Variants of a minibinder against a Chryseobacterium acyl carrier protein

The target was a Chryseobacterium protein annotated as an acyl carrier protein, or possibly one domain of it. Its site lay mostly on strands and adjoining loops, where leucines and methionines sat among charged, largely acidic residues. The binder was a helical protein of 91 residues.

Target sequence: MKIEEIKTRLEAEGYSVMLLKDASLTVGQDDGYDKELGLKMLKNAFGVELKSDLIVADYAIGQIPIEKEFKTIEEFLKFVRQVFPLEG

Starting binder sequence: NEQVREFRRKGLSVLARLRGSVEAGESKEAFERYFSAFIRLLRLNGAEDYADEAERLLQEFLRDPGLAAAIYEKFVAIFYAVEARLKRQAQ

Folding the sequences together gives this model.
Amino acid sequence: MKIEEIKTRLEAEGYSVMLLKDASLTVGQDDGYDKELGLKMLKNAFGVELKSDLIVADYAIGQIPIEKEFKTIEEFLKFVRQVFPLEG
Amino acid sequence: NEQVREFRRKGLSVLARLRGSVEAGESKEAFERYFSAFIRLLRLNGAEDYADEAERLLQEFLRDPGLAAAIYEKFVAIFYAVEARLKRQAQ
Repeated sequence: MKIEEIKTRLEAEGYSVMLLKDASLTVGQDDGYDKELGLKMLKNAFGVELKSDLIVADYAIGQIPIEKEFKTIEEFLKFVRQVFPLEG
Repeated sequence: NEQVREFRRKGLSVLARLRGSVEAGESKEAFERYFSAFIRLLRLNGAEDYADEAERLLQEFLRDPGLAAAIYEKFVAIFYAVEARLKRQAQ
């Protein structure tokens, strides 16, 4: 299982995915470009990385950091669809 | 309230990029870009006192990029303080 496969699968679901220098991902729903901030906005963004063949989702609820691990891409995608559903 | 929703939406987007960048060890330039965007968001929402504090934190980062994670946490605190202020103003 490679991080690029995870990226491709998330993009196929419709998520916007940024691949970072350490081969981790920032994932979210495309929310347009903000000219005043000079950034593409991502709605409901969260982090993803591979650790020892586990997929690790990294996000926050309020101020509480949460890290959740998945053994398979299918378990991971089910979680993403439930917790970070695409709107519209 | 629309202002509160927009501040939260944009702030969470910038903070998520900062969080990913801290974990990934992104370039100093990427951090500066995201820190600066957050400061602009604060000023656009009238939080000049917090924006001045965030600017001082950015200068600390530029002097010592190893502080990125600590400064990120302070930006998170500022985000929630400003959100609370905006919510009170909307009542």

Every structure and binding outcome described here was computed, and none was measured. Each variant was built on, and compared with, the working design, meaning the best one up to that point. All mutations were in the binder.

1. Changing arginine 33 to asparagine was predicted to make the binder less potent than the starting design. From helix 2, Arg33 had hydrogen-bonded to the backbone of target Gly38 and rested against target Leu39. Asparagine was probably too short to do the same, although the variant could not be placed reliably on the target. Arg33 stayed.

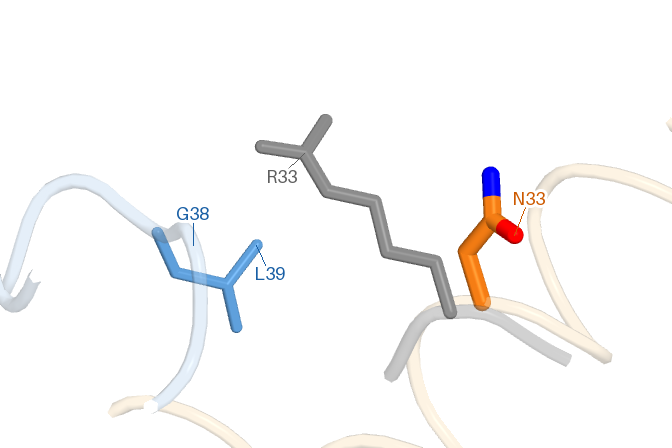
Arginine 33 to asparagine, with the old side chain in gray, the new one in orange, and target Gly38 and Leu39 in blue. Only one of the repeated predictions is pictured each time, with dashes for its possible hydrogen bonds; the text counts only contacts that most of the models share.

2. In the modelled complex, the glutamate 26 to isoleucine variant bound less favorably than the working design. Glu26, in the loop after helix 1, had lain against target Leu20 and Lys21 and hydrogen-bonded to the latter's backbone. No dependable binding geometry emerged for Ile26, perhaps because a nonpolar side chain could not partner that backbone. The mutation was dropped.

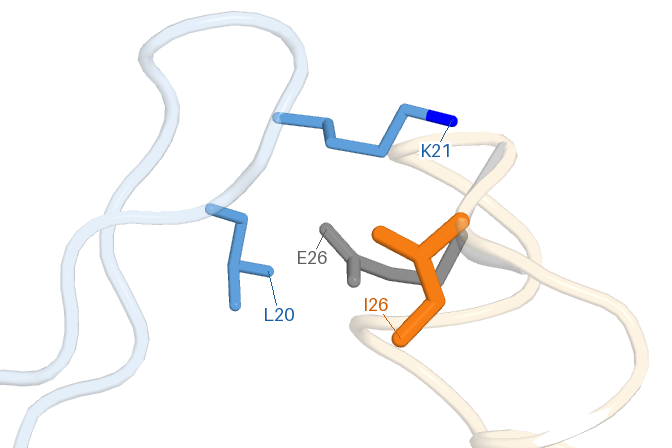
Glutamate 26 to isoleucine, overlaid on the earlier design's pose beside target Leu20 and Lys21.

3. With arginine 40 changed to tyrosine, the target was expected to find the binder a far looser partner. Arg40, on helix 2, had hydrogen-bonded to the backbone of target Glu36 and touched target Leu37. Losing that hold on a target loop may have mattered in this design, but the new complex was too uncertain to interpret. Arg40 was retained.

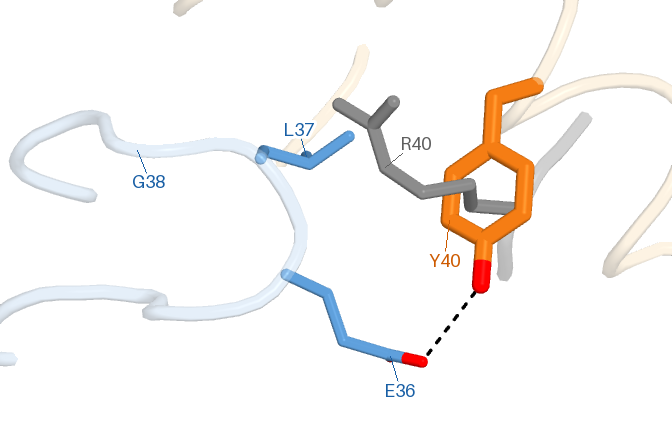
Arginine 40 to tyrosine, near target Glu36, Leu37 and Gly38.

4. Modelling serine 13 to glutamate together with serine 21 to leucine suggested better binding. On helix 1, Ser13 had touched target Met41 and hydrogen-bonded to the backbone of target Leu42. Glu13 lost that bond but spread across target Asp31, Met41, Leu42 and Lys43, despite sharing the aspartate's charge. Binder residue 21 only grazed target Leu20 in either form. Elsewhere, binder Lys10 gained a salt bridge to target Glu36 and binder Arg17 reached target Leu42, while binder Arg9 stopped packing against target Asp31. Neither mutation could be credited alone, and both entered the working design.

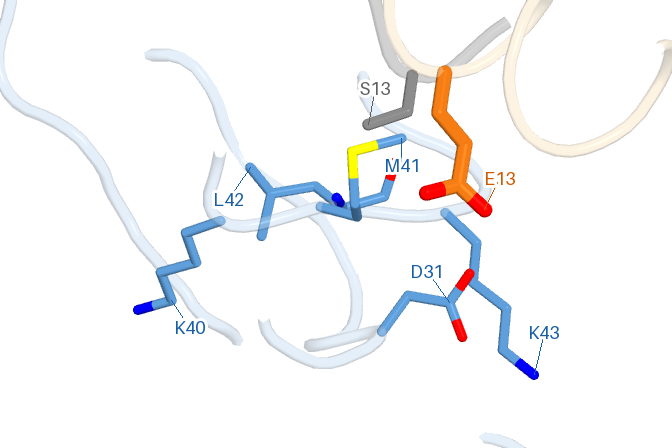
Serine 13 to glutamate, among target Asp31, Met41, Leu42 and Lys43.

5. After leucine 41 was changed to phenylalanine, the predicted interface was far less stable. Leu41, on helix 2, had made only glancing contact with target Leu37, and the variant had no trustworthy placement. The ring may have been too bulky, though so faint a contact did not explain the size of the loss. Leu41 was kept.

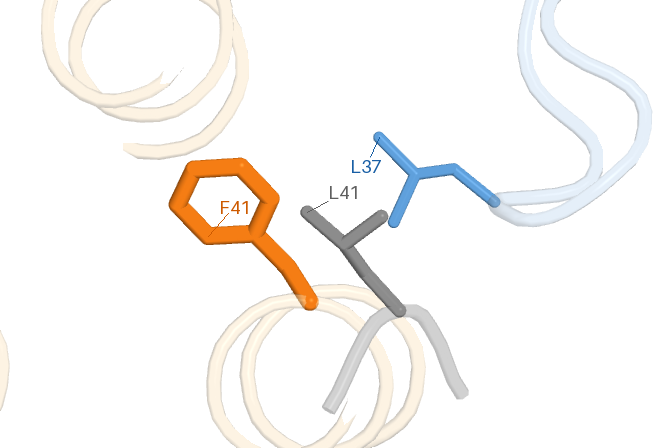
Leucine 41 to phenylalanine, next to target Leu37.

6. Mutating glutamate 26 to tyrosine rendered the binder far less potent in the predictions. Glu26 had been nestled against target Leu20 and Lys21, bonded to the lysine's backbone, whereas the variant's position on the target was unresolved. An aromatic ring seemed a poor substitute for the flexible carboxylate side chain, and Glu26 remained.

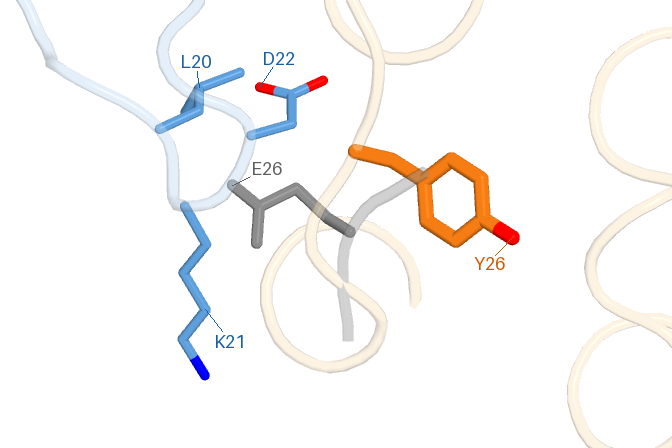
Glutamate 26 to tyrosine, with target Leu20, Lys21 and Asp22.

7. The glutamate 23 to lysine variant bound far more favorably than the working design in the computed complex. Glu23, late in helix 1, had held a negative charge near target Glu49 and Asp58. Lys23 instead lay against that aspartate and formed a salt bridge with it. The reversal probably both removed a repulsion and added an attraction. Lys23 was carried forward.

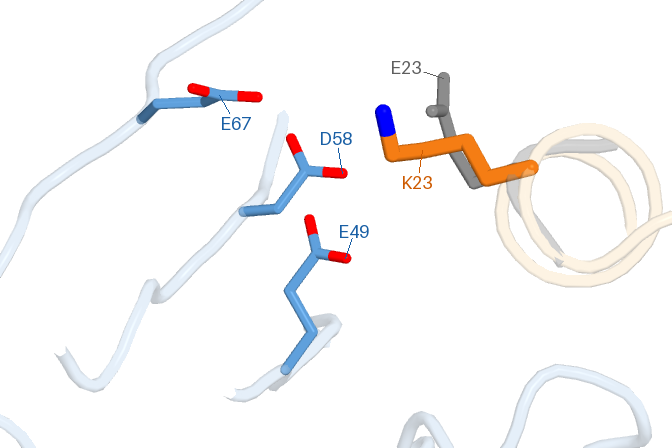
Glutamate 23 to lysine, with target Glu49, Asp58 and Glu67.

8. Once leucine 67 was changed to alanine, the target was predicted to hold the binder about as tightly as before. Neither side chain at this loop position made lasting contact with the target, which likely explained the indifference. The working design kept Leu67.

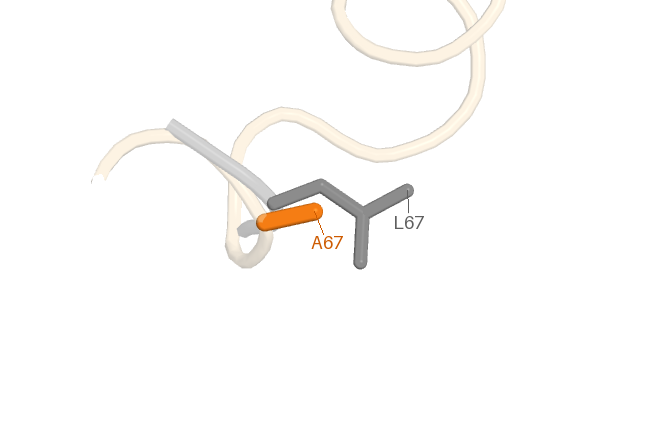
Leucine 67 to alanine, with no target residue close enough to be drawn.

9. Calculations on alanine 24 to tyrosine, combined with tyrosine 80 to threonine, suggested poorer binding. At the end of helix 1, Ala24 had touched target Leu20, and Tyr24 additionally reached target Ser24, Gly47 and Glu49. On helix 4, Thr80 lost the contacts that Tyr80 had made with target Gly62 and Gln63. Crowding at the first position, lost packing at the second, or both could have been responsible. Neither mutation was kept.

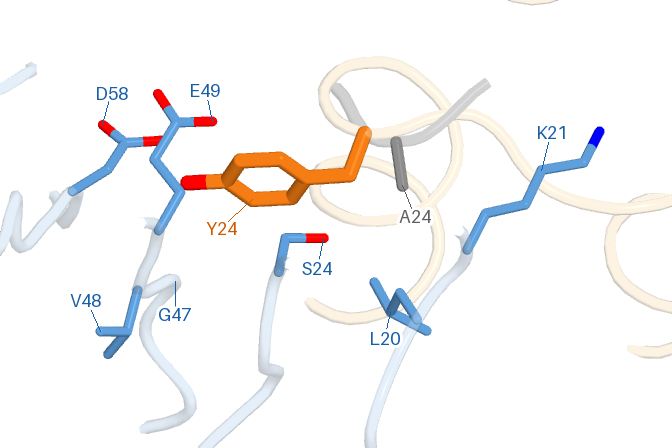
Alanine 24 to tyrosine, among target residues including Leu20, Ser24, Gly47 and Glu49.

10. With glutamate 13 changed to asparagine, the modelled interface was far less stable. Asn13 still touched target Met41 and Leu42 and hydrogen-bonded to the leucine's backbone, but no longer reached target Asp31 or Lys43. Binder Arg40 also gained a bond to the backbone of target Glu36. These mixed changes did not readily explain so large a loss. The variant was set aside.

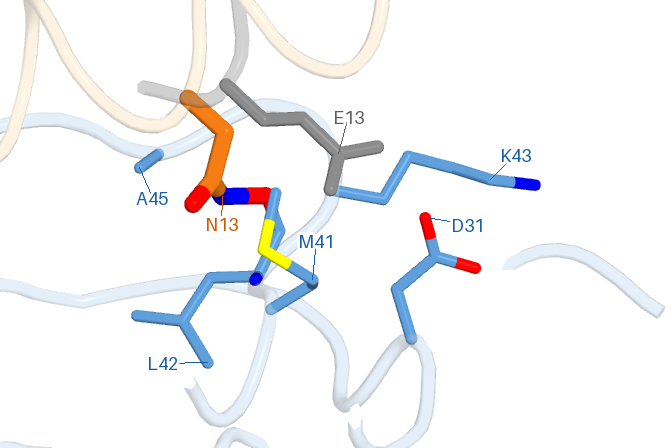
Glutamate 13 to asparagine, near target Asp31, Met41, Leu42 and Lys43.

11. Changing arginine 17 to glutamine was predicted to make the binder more potent. On helix 1, Gln17 preserved the arginine's hydrogen bond to the backbone of target Lys40 and its contact with target Leu42, but not that with target Met18. Binder Arg33 regained its bond to target Gly38, while binder Lys10 left target Leu37. A smaller, neutral amide may have satisfied the backbone without bringing a charge against nonpolar side chains. Gln17 joined the working design.

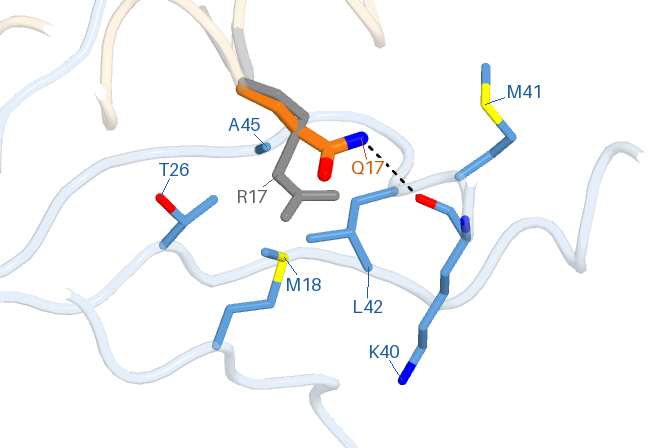
Arginine 17 to glutamine, with target Met18, Lys40, Met41 and Leu42.

12. In the modelled complex, the alanine 24 to aspartate variant bound far less favorably. Asp24 retained the alanine's contact with target Leu20 and added hydrogen bonds to target Ser24 and the backbone of target Lys21, but it pressed against target Asp22, another acid. Binder Lys10 and Arg19 gained contacts, while binder Arg33 lost its bond to target Gly38. Repulsion and the cost of stripping water from a carboxylate probably outweighed the new bonds. Ala24 stayed.

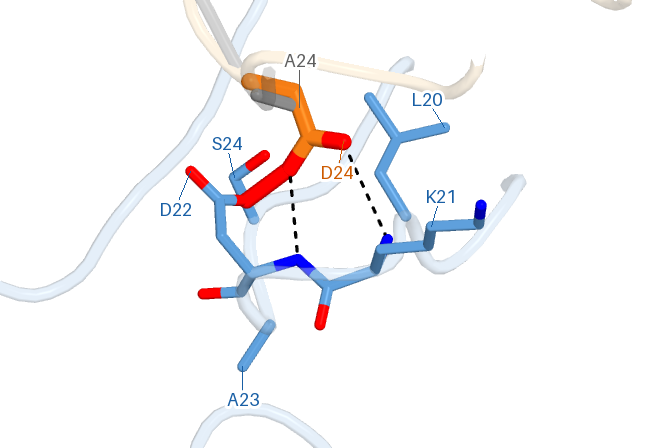
Alanine 24 to aspartate, beside target Leu20, Lys21, Asp22 and Ser24.

13. When arginine 40 to tyrosine was introduced again, now into the current working design, the target was expected to find it an essentially unchanged partner. Arg40 had leaned on target Leu37, and Tyr40 leaned on target Glu36 instead. Unlike in variant 3, the arginine had no backbone hydrogen bond to lose, which may explain why the same mutation was now tolerated. It was not adopted.

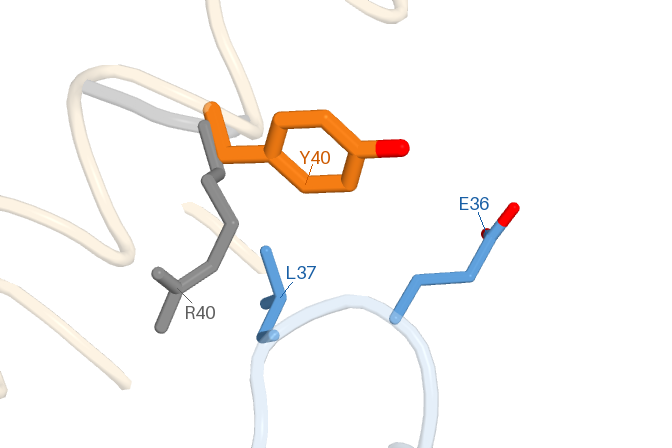
Arginine 40 to tyrosine, alongside target Glu36 and Leu37.

14. Modelling glutamate 26 to glutamine suggested poorer binding. Gln26 still lay against target Leu20 and Lys21, but the hydrogen bond to the lysine's backbone was gone. Because the two side chains are nearly the same size, the result pointed to the carboxylate, a stronger hydrogen-bond acceptor than the amide. Glu26 was retained.

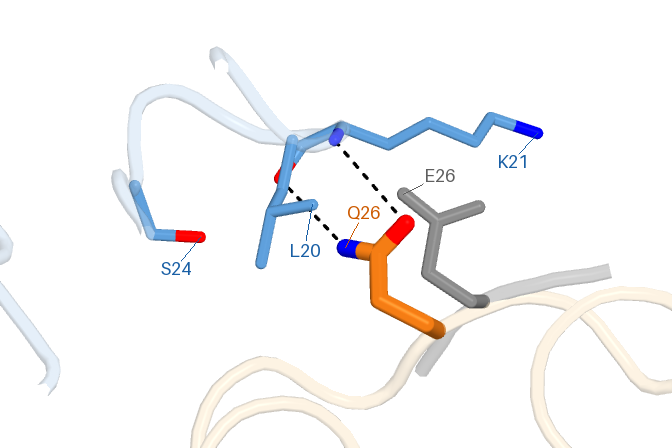
Glutamate 26 to glutamine, near target Leu20, Lys21 and Ser24.

15. After glutamate 13 was returned to serine, the computed interface was more stable. Ser13 kept the contact with target Met41 and the bond to the backbone of target Leu42, which Glu13 had also been making by this stage, and it removed the negative charge beside target Asp31. Binder Arg9, Lys10 and Gln17 settled against target Asp31, Leu37 and Met18 respectively, though binder Lys23 packed less closely with target Asp58. Relief of repulsion by a small side chain was a plausible cause. The result also hinted that Leu21 had driven the gain in variant 4, although the surrounding sequence had since changed. Ser13 was carried forward.

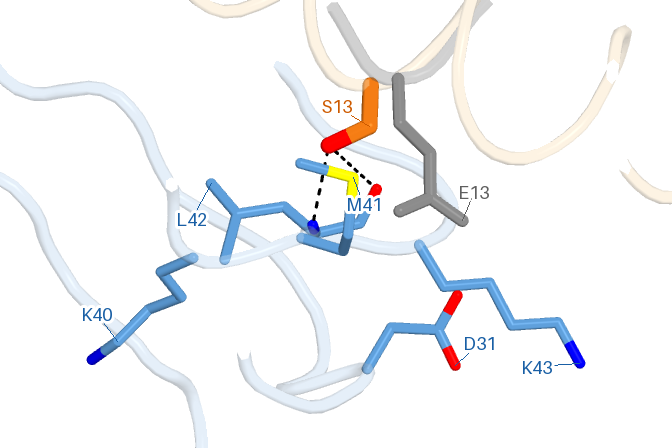
Glutamate 13 to serine, with target Asp31, Met41, Leu42 and Lys43.

16. Valine 14 to isoleucine, made together with lysine 87 to glutamate, left the binder about equally potent in the predictions. On helix 1, Ile14 merely brushed target Leu37, Leu39 and Met41, as the valine had. Residue 87, on helix 4, had no persistent target contact in either form. Packing shifted elsewhere without evident net effect, and neither mutation was kept.

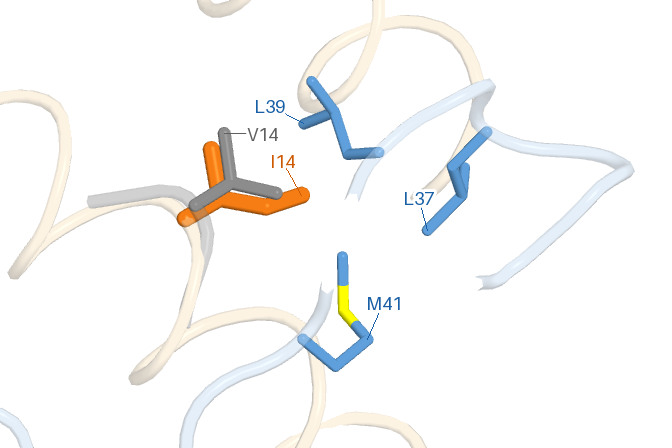
Valine 14 to isoleucine, near target Leu37, Leu39 and Met41.

17. The glutamate 26 to tryptophan variant bound less favorably in the predicted complex. Trp26 maintained contact with target Leu20 and Lys21 but, like glutamine, lacked the backbone hydrogen bond. New packing elsewhere, including binder Ala16 against target Ala45 and binder Val76 against target Gln63, apparently did not compensate. Glu26 stayed.

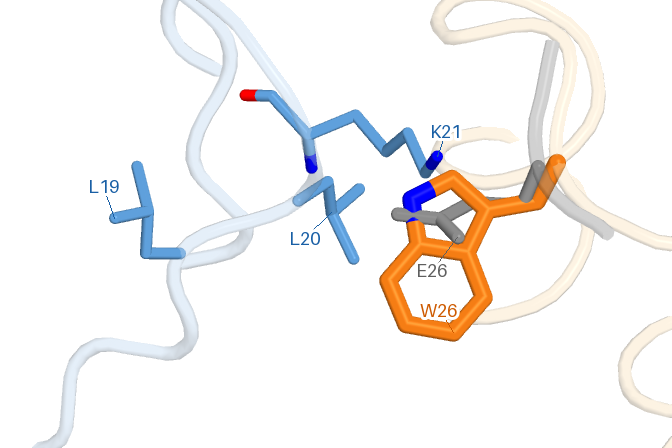
Glutamate 26 to tryptophan, beside target Leu19, Leu20 and Lys21.

18. With lysine 23 changed to glutamate and alanine 24 to threonine, the target was predicted to find the binder a far looser partner. Lys23 had formed salt bridges with target Asp58 and Glu67, whereas Glu23 set a like charge beside the aspartate. Thr24 touched target Leu20 and Lys21 as the alanine had, and binder Glu26 slipped off target Leu20. Variant 7 made the charge reversal the likelier cause, though a cost from threonine could not be excluded. Both mutations were dropped.

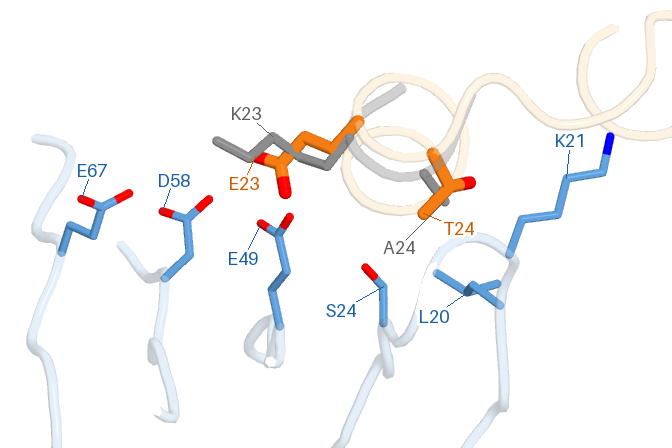
Lysine 23 to glutamate and alanine 24 to threonine, with target Leu20, Lys21, Asp58 and Glu67.

19. Calculations on glutamine 17 to arginine, paired with leucine 21 to valine, suggested far poorer binding. Arg17 kept the contact with target Met18 and the bond to the backbone of target Lys40, but lost touch with target Leu42. Val21, like the leucine, only skimmed target Leu20. Variant 11 implied that arginine contributed to the loss, while the contacts revealed nothing about valine's share. Neither mutation was adopted.

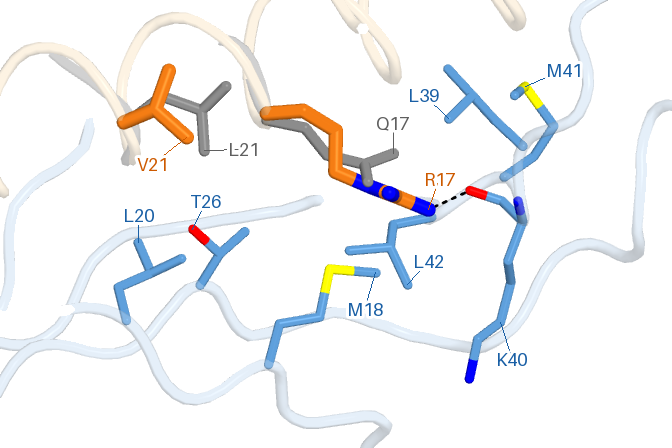
Glutamine 17 to arginine and leucine 21 to valine, with target Met18, Leu20, Lys40 and Leu42.

The best design overall was variant 15, which had a confidently modelled interface and was predicted to bind far better than the start. Its net mutations were arginine 17 to glutamine, serine 21 to leucine and glutamate 23 to lysine.

Final binder sequence: NEQVREFRRKGLSVLAQLRGLVKAGESKEAFERYFSAFIRLLRLNGAEDYADEAERLLQEFLRDPGLAAAIYEKFVAIFYAVEARLKRQAQ

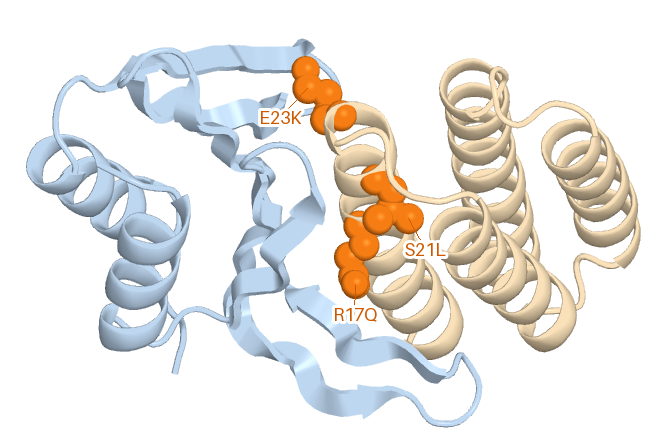
The whole final complex, with the target in pale blue, the binder in pale orange, and the side chains that differ from the start as orange spheres.

The predictions favored a binder whose first helix complemented the target's acids. Lys23, paired with target Asp58 and Glu67, was the clearest case. Binder Arg9, Lys10 and Arg19 formed further salt bridges to target Asp31, Asp34 and Asp58 respectively, though they were never varied. The predictions also favored particular polar residues bonded to the target's backbone: a small Ser13 at target Leu42, a neutral Gln17 at target Lys40, an acidic Glu26 at target Lys21 and a long Arg33 at target Gly38.

Around these, binder Ala24 rested on target Leu20, binder Tyr34 and Ala37 covered target Leu39, binder Arg40 and Leu41 met target Leu37, and binder Tyr80 reached target Gln63. Leucine appeared preferable at binder position 21, although it was never tested alone. The predictions argued against acids at binder positions 23 and 24, asparagine at 13 or 33, phenylalanine at 41 and every replacement tried for Glu26. Tyrosine at 40 was at best neutral, and extra contacts tended not to help when they came with a like charge or cost a backbone hydrogen bond.